Biochemist: Which surface of the target, a DUF1798 domain-containing protein from Bacillaceae, does this minibinder cover?

Target: MKDYKELLQLTQKLLSYVDTLSLKYIQVRETGESGDFFGEVKPFADEVKEVNDEWKKQAYEWIKDVGPKNLYHQQIDSASEHIETISVQAFFPNTSRSRFNDVVASAKFILTSIIHEIEGESLK

Starting binder: SEEKRKEVLEELIFFGRILSMLYFYVLRTGVENGEPVEEILEDAGNVVEIFYHIAKELLKELQ

Folding the sequences together gives this model.
């Protein structure tokens, strides 16, 4: 019986990145100073991409294997794209705060929904 | 070098795709939310400026 422990860990890791990026965005907006591209933006975006790509692959397999209610391929696509977007946008002060916060909230909703589904499966 | 040019191109494509998605998101949500046109264009223009900055940084690798 597959327990999807790695998918759970990847999902939790992405959630921690989203929280880190949210704090970074607050700092960048306060200072008005963009992140240094080679020293900060690119390394962090690359790190997020590695986890995000593997998460997406495993989340697709999870949906195929389990068929969770109300979680579909398109939501995985959307969350993955939102995570990529904030991984870059967070380092630049001149973008819409409300849009950034909406993208963060949307990504976190999908991530926490998956965590809840996987943890509910293990309790059964 | 050929290898360096390939690396820079791959990174331009990666960041270009991300910033294109952000650009379209600004335009789409601005229209959907009934925002004033000049505010939509200003926010979208700020995304273009970010991509220009990133492209400049990446292209330095070829100098």
């Amino acid at each position: 019986m597959k327990d999807y422990k790695e998918l759970l860990q990847l999902t939790q890791k992405l959630l921690s990145y989203v929280d880190t990026l949210s704090l970074k965005y607050i700092q960048v907006r306060e200072t008005g100073e963009s992140g240094d591209f080679f020293g900060e933006v690119k390394p962090f975006a690359d790190e997020v991409k590695e986890v995000n790509d593997e998460w997406k692959k495993q989340a697709y397999e999870w949906i195929k294997d389990v068929g969770p209610k109300n979680l579909y391929h398109q939501q995985i696509d959307s969350a993955s794209e939102h995570i990529e977007t904030i991984s870059v946008q967070a380092f630049f002060p001149n973008t819409s705060r409300s849009r950034f916060n909406d993208v963060v909230a949307s990504a976190k909703f999908i991530l926490t929904s998956i965590i809840h589904e996987i943890e509910g499966e293990s309790l059964k | 070098s050929e290898e360096k040019r390939k690396e820079v191109l791959e990174e331009l494509i990666f960041f270009g795709r991300i910033l294109s998605m952000l650009y379209f998101y600004v335009l789409r949500t601005g229209v959907e939310n009934g925002e004033p046109v000049e505010e939509i264009l200003e926010d979208a223009g700020n995304v273009v400026e970010i991509f220009y900055h990133i492209a400049k940084e990446l292209l330095k690798e070829l100098q």

Structural biologist: Its two helices cover a hydrophobic patch formed by the target's F37, F38, A45, V88 and F92, along with the charged K42, K49, E81, E84 and R99. All structures and binding changes here are computed, with no measurement to confirm them. Each candidate is compared with the reference, the best design so far.

Biochemist: Does F14→W + I18→R, in the binder's first helix, leave binding intact?

Structural biologist: No, it is predicted to impair binding severely. In the reference, F14 rests against target K49, and I18 against target E84 and V88. The candidate cannot be placed reliably, so neither mutation can be singled out.

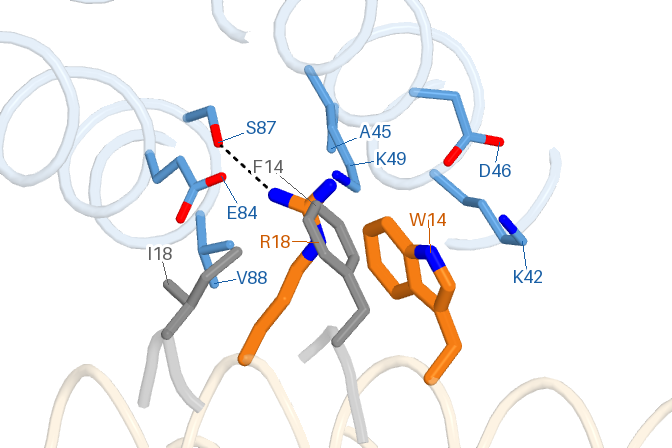
F14→W + I18→R near target K49, E84 and V88, with old side chains gray, new ones orange and target residues blue. The close-ups each come from a single predicted structure, whose polar contacts are dashed; the text counts only contacts that most of the models share.

Biochemist: Would I18→T alone hurt the binder's grip?

Structural biologist: Yes, it should weaken binding. Threonine keeps isoleucine's partners, adds target T85 and hydrogen-bonds to target E84, which binder F14 now touches too. Those gains apparently cannot replace a larger hydrophobic side chain against target V88.

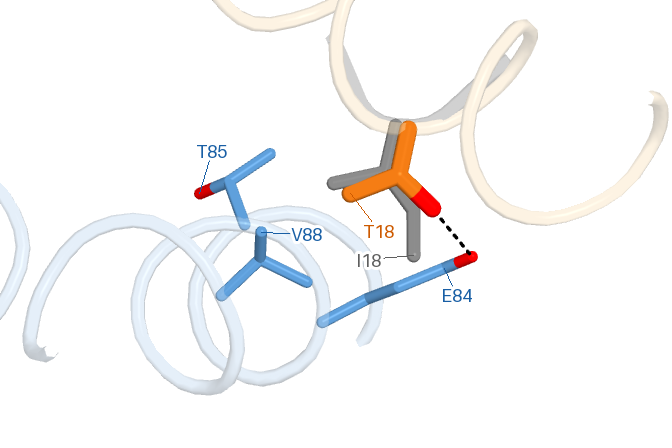
I18→T beside target E84, T85 and V88.

Biochemist: Does F14→M compromise recognition of the target?

Structural biologist: No, predicted recognition is about the same. Methionine still meets target K49 and also reaches A45, while binder R17 comes near that lysine's like charge. The ring seems dispensable, but without a gain F14 stays.

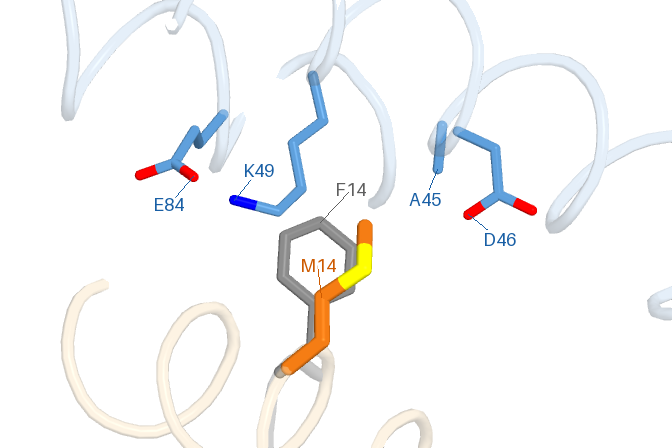
F14→M with target A45, D46, K49 and E84.

Biochemist: In the second helix, does E57→Q + E61→W preserve binding?

Structural biologist: Yes, modelled binding is essentially untouched. Binder position 57 still lies against target F37, and 61 against F38, suggesting that neither contact needs an acid. The reference is unchanged.

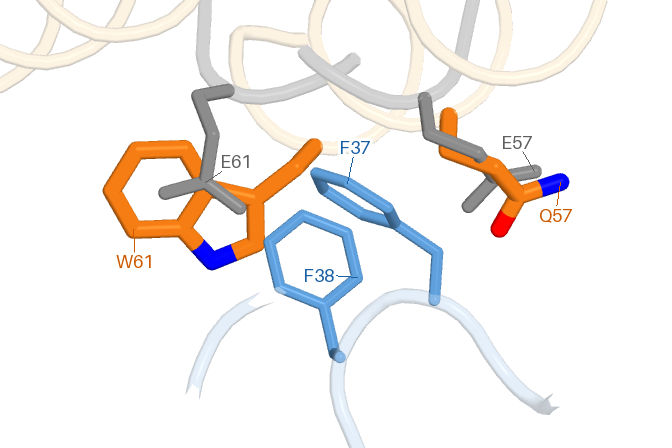
E57→Q + E61→W beside target F37 and F38.

Biochemist: Would E11→F + I50→V, one in each helix, loosen the binder's hold?

Structural biologist: Yes, a large loss is predicted. Phenylalanine touches target K42 but cannot form glutamate's salt bridge, while the smaller valine stays against target F92. Losing the charge pair is a plausible cause, though the mutations are not separated.

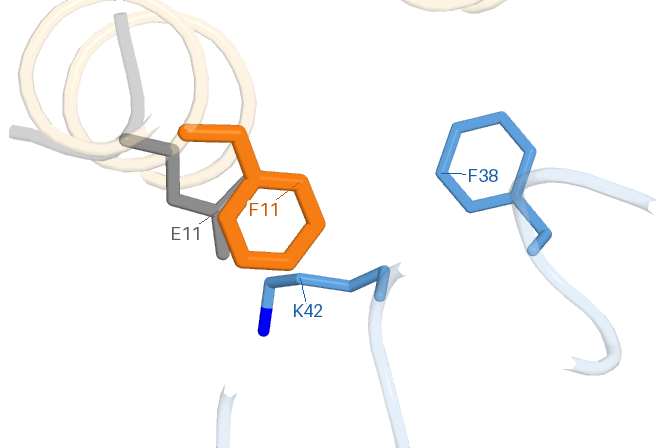
E11→F near target F38 and K42.

Biochemist: Does E11→D compromise recognition?

Structural biologist: No, predicted recognition improves, and this becomes the reference. Aspartate keeps both the packing and the salt bridge with target K42. A shorter acid may hold that pairing with less flexibility to lose, but the contacts themselves do not explain the gain.

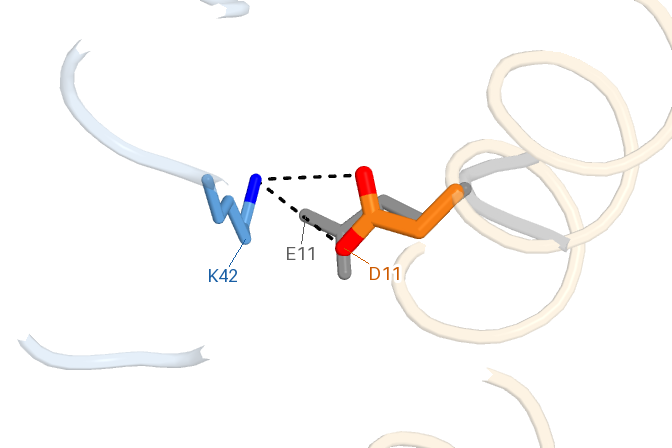
E11→D beside target K42.

Biochemist: Does T29→L + I50→S leave binding intact?

Structural biologist: No, computed binding falls sharply. In the first helix, leucine gives up threonine's hydrogen bond and only grazes target R99. Serine still meets target F92, but offers that ring little hydrophobic surface. Binder V26 also loses target R99, and binder R17 its salt bridge to target E84. Either mutation could be responsible.

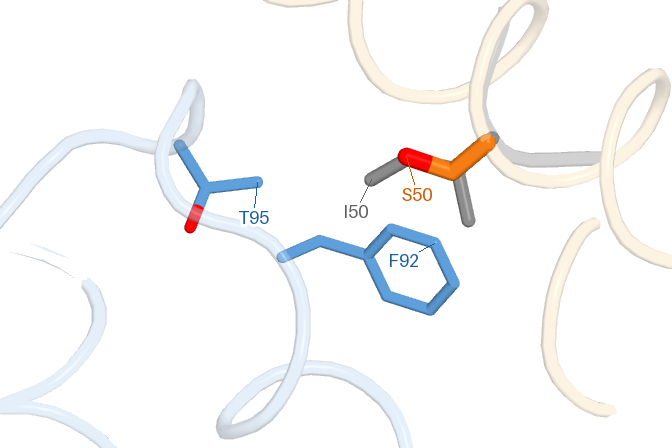
I50→S near target F92 and T95.

Biochemist: Would F15→S + I18→S hurt the grip?

Structural biologist: Yes, it is expected to weaken greatly, and no dependable bound arrangement emerges. In the reference, F15 nestles among target F37, K42, A45 and V88, with I18 one helical turn away, also on V88. Small polar serines probably strip out this hydrophobic core.

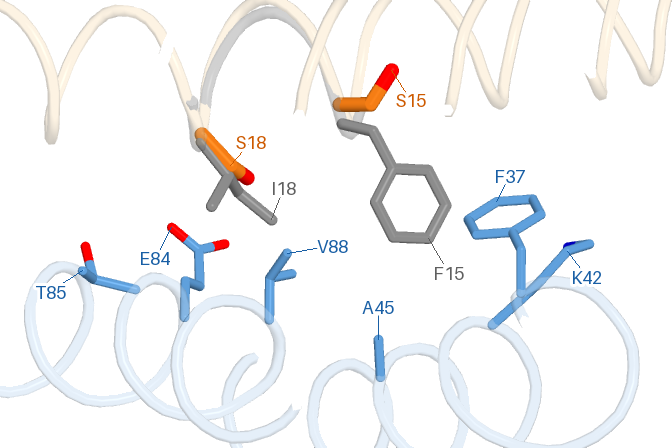
F15→S + I18→S laid onto the reference pose, with target F37, K42, A45, E84 and V88.

Biochemist: Does F15→L compromise recognition?

Structural biologist: Yes, badly, according to the prediction. Of phenylalanine's partners, leucine keeps only target F37. The binder shifts, its D11 packing against target F38 instead of K42 and its F14 leaving target K49 for F37 and K42. Hydrophobicity alone seems insufficient: the ring's size and shape probably seat the helix.

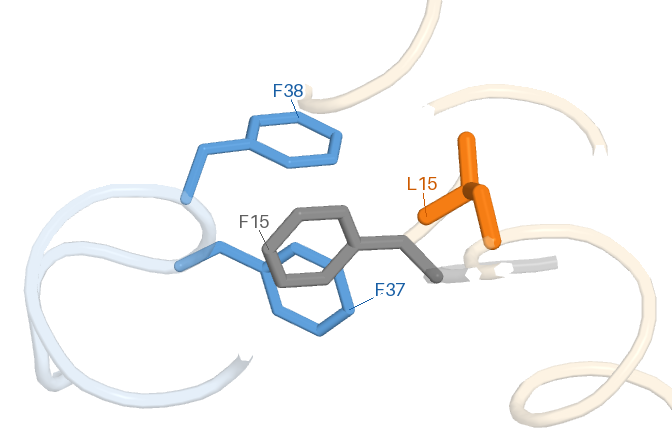
F15→L near target F37 and F38, with the old binder laid onto the new pose.

Biochemist: Does V26→A + L58→K preserve binding?

Structural biologist: No, predicted binding is far weaker. Alanine loses valine's packing and backbone hydrogen bond with target R99. In the second helix, lysine keeps target F38 but drops F37. The binder shifts, and its D11 loses the salt bridge to target K42. Both mutations reduce hydrophobic contact, so both may contribute.

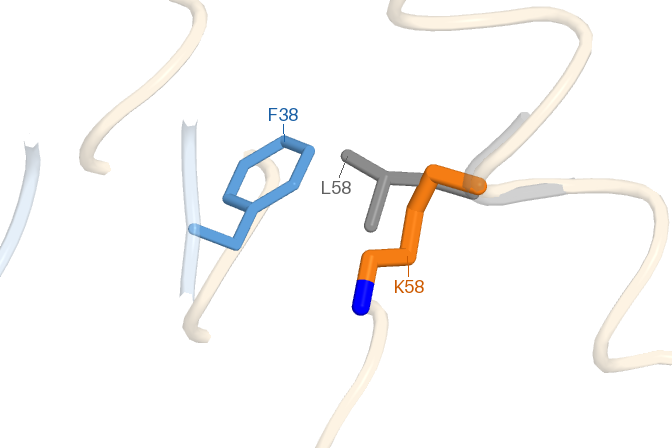
L58→K beside target F38, with the old binder laid onto the new pose.

Biochemist: Would D11→L + E61→R weaken the binder's hold?

Structural biologist: Yes, by a wide margin in the model. Leucine touches target K42 without a salt bridge, and arginine remains on target F38. Elsewhere, binder Y25 trades target R99 for H82. Another loss on removing the acid at 11 suggests that its charge matters, although again a second mutation is present.

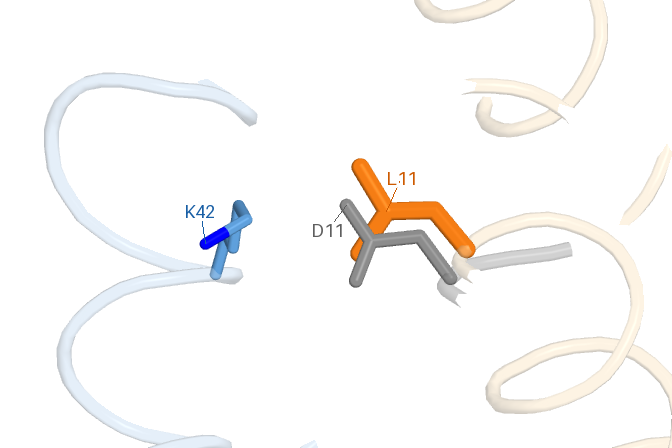
D11→L beside target K42.

Biochemist: Does H53→Y + I54→A, in the second helix, compromise recognition?

Structural biologist: Yes, predicted recognition suffers heavily. Both original residues touch target F92; tyrosine now has no stable partner, and alanine retains only target F37. Binder Y25 also loses target R99. Poorer coverage of the F92 ring may explain the drop.

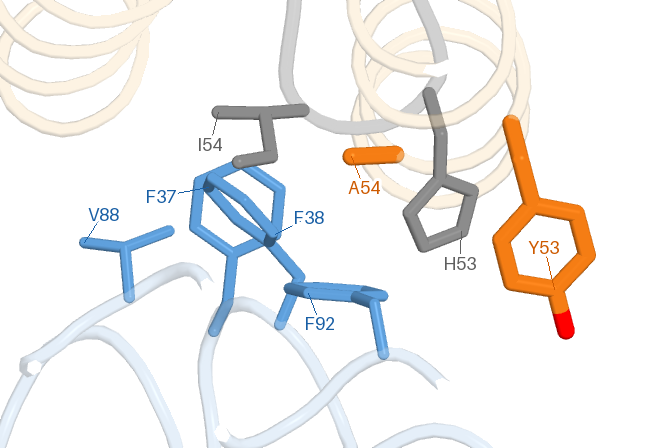
H53→Y + I54→A with target F37, F38, V88 and F92.

Biochemist: Does I18→D + I54→L leave binding intact?

Structural biologist: No, it is predicted to impair binding severely. The isoleucines cover target E84 and V88, and F37 and F92, respectively, but the candidate's placement is too uncertain to give new contacts. An acid beside target E84 and V88 could face repulsion and costly burial; leucine's share is unknown.

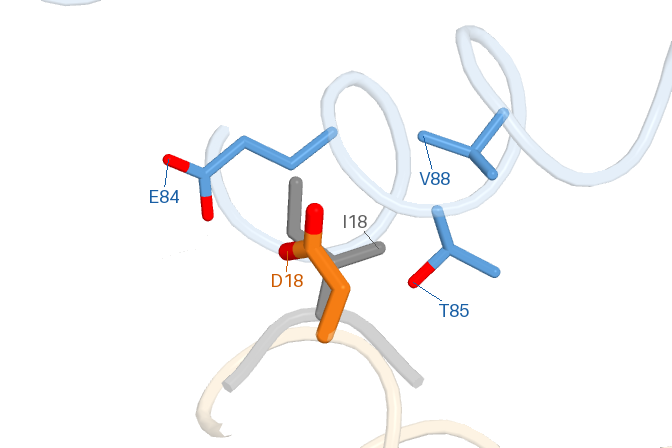
I18→D laid onto the reference pose, with target E84, T85 and V88.

Biochemist: Would M21→R + V48→A hurt the grip?

Structural biologist: No, it is expected to improve it, and both mutations join D11 in the reference. In the first helix, arginine keeps methionine's packing against target E81 and adds a salt bridge to E84. Position 48, in the second helix, makes no lasting target contact either way. The new charge pair is the likelier explanation, but it is not isolated.

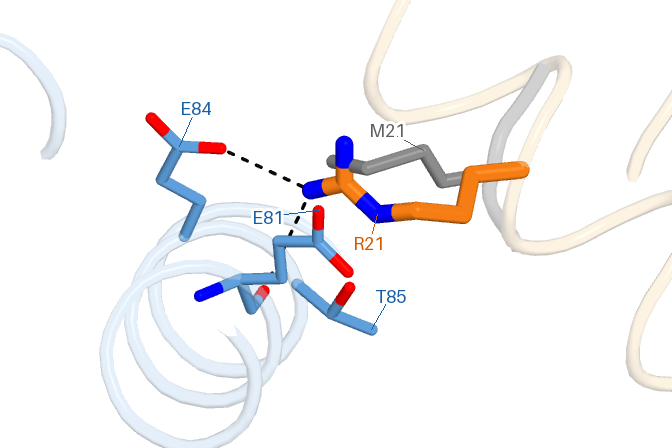
M21→R with target E81, E84 and T85.

Biochemist: Does E35→R, in the binder's loop, compromise recognition?

Structural biologist: Yes, modelled recognition declines. A salt bridge with target R99 gives way to neighbouring positive charges. Binder V26 and T29 lose their hydrogen bonds to that arginine, and binder Y25 loses target V103, so repulsion seems to unsettle the surrounding contacts.

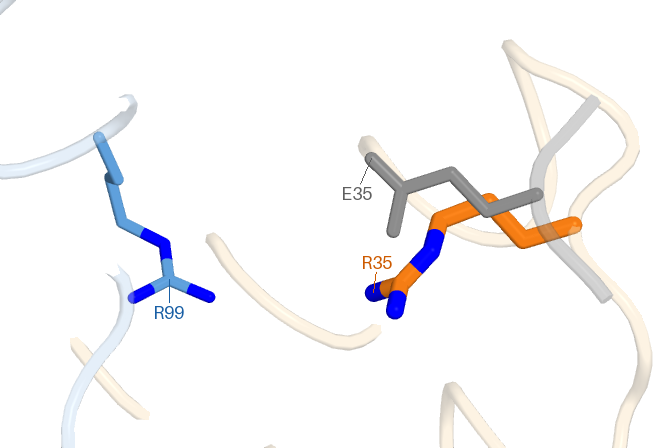
E35→R beside target R99.

Biochemist: Does H53→Y alone preserve binding?

Structural biologist: Yes, predicted binding holds steady, so H53 stays. In this reference, histidine only brushes target F37 and F92; tyrosine packs against both and hydrogen-bonds to the F37 backbone, to no clear benefit. This points to I54→A in the earlier pair's loss, though the reference has since changed.

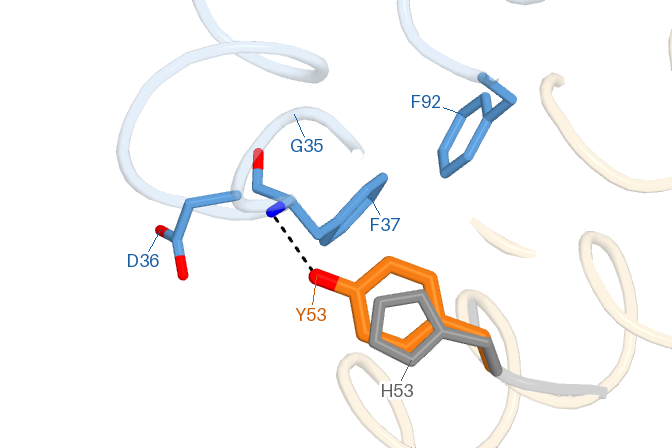
H53→Y with target G35, D36, F37 and F92.

Biochemist: Would I54→F + E61→N loosen the binder's hold?

Structural biologist: Yes, binding is predicted to weaken. Phenylalanine keeps target F37 and F92 and adds V88, while asparagine nearly loses glutamate's contact with target F38. The ring may fit awkwardly, or the shorter residue at 61 may leave F38 exposed; the contacts cannot settle which.

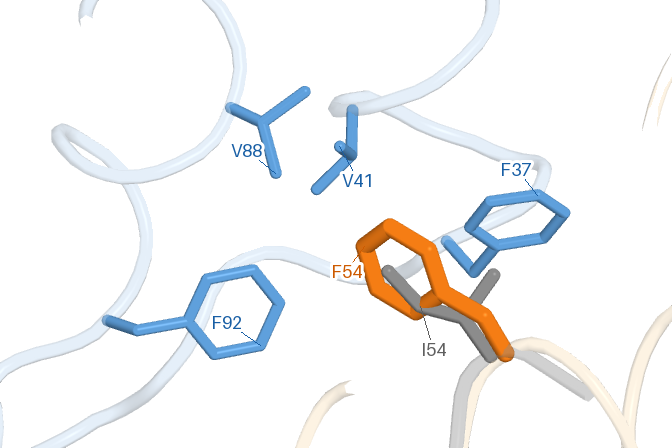
I54→F with target F37, V41, V88 and F92.

Biochemist: Which design comes out best overall?

Structural biologist: The one carrying E11→D + M21→R + V48→A. It is predicted to bind far better than the start, with a confidently modelled interface.

Final binder: SEEKRKEVLEDLIFFGRILSRLYFYVLRTGVENGEPVEEILEDAGNVAEIFYHIAKELLKELQ

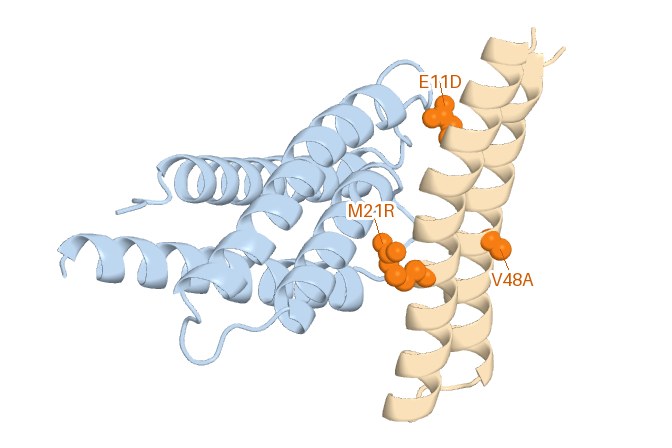
The final complex, with the target pale blue, the binder pale orange and the side chains from E11→D + M21→R + V48→A as orange spheres.

Biochemist: So what does this target want from a binder?

Structural biologist: The predictions favor a closely fitted hydrophobic centre: binder F15 among target F37, A45 and V88, and binder I18 against target V88. Binder I50, I54 and L58 cover the target's aromatic loop residues, though the evidence for them comes from paired mutations.

Around that centre, they favor complementary charges: an acid at binder 11, preferably aspartate, for target K42; arginines at 17 and probably 21 for target E84; and an acid at 35 for target R99, which binder V26, T29 and D43 also engage.

Binder positions 14, 53, 57 and 61 tolerate some substitutions. The predictions argue against shrinking F15, making the hydrophobic positions small or polar, and putting a positive charge beside target R99. Extra contacts alone do not ensure better predicted binding.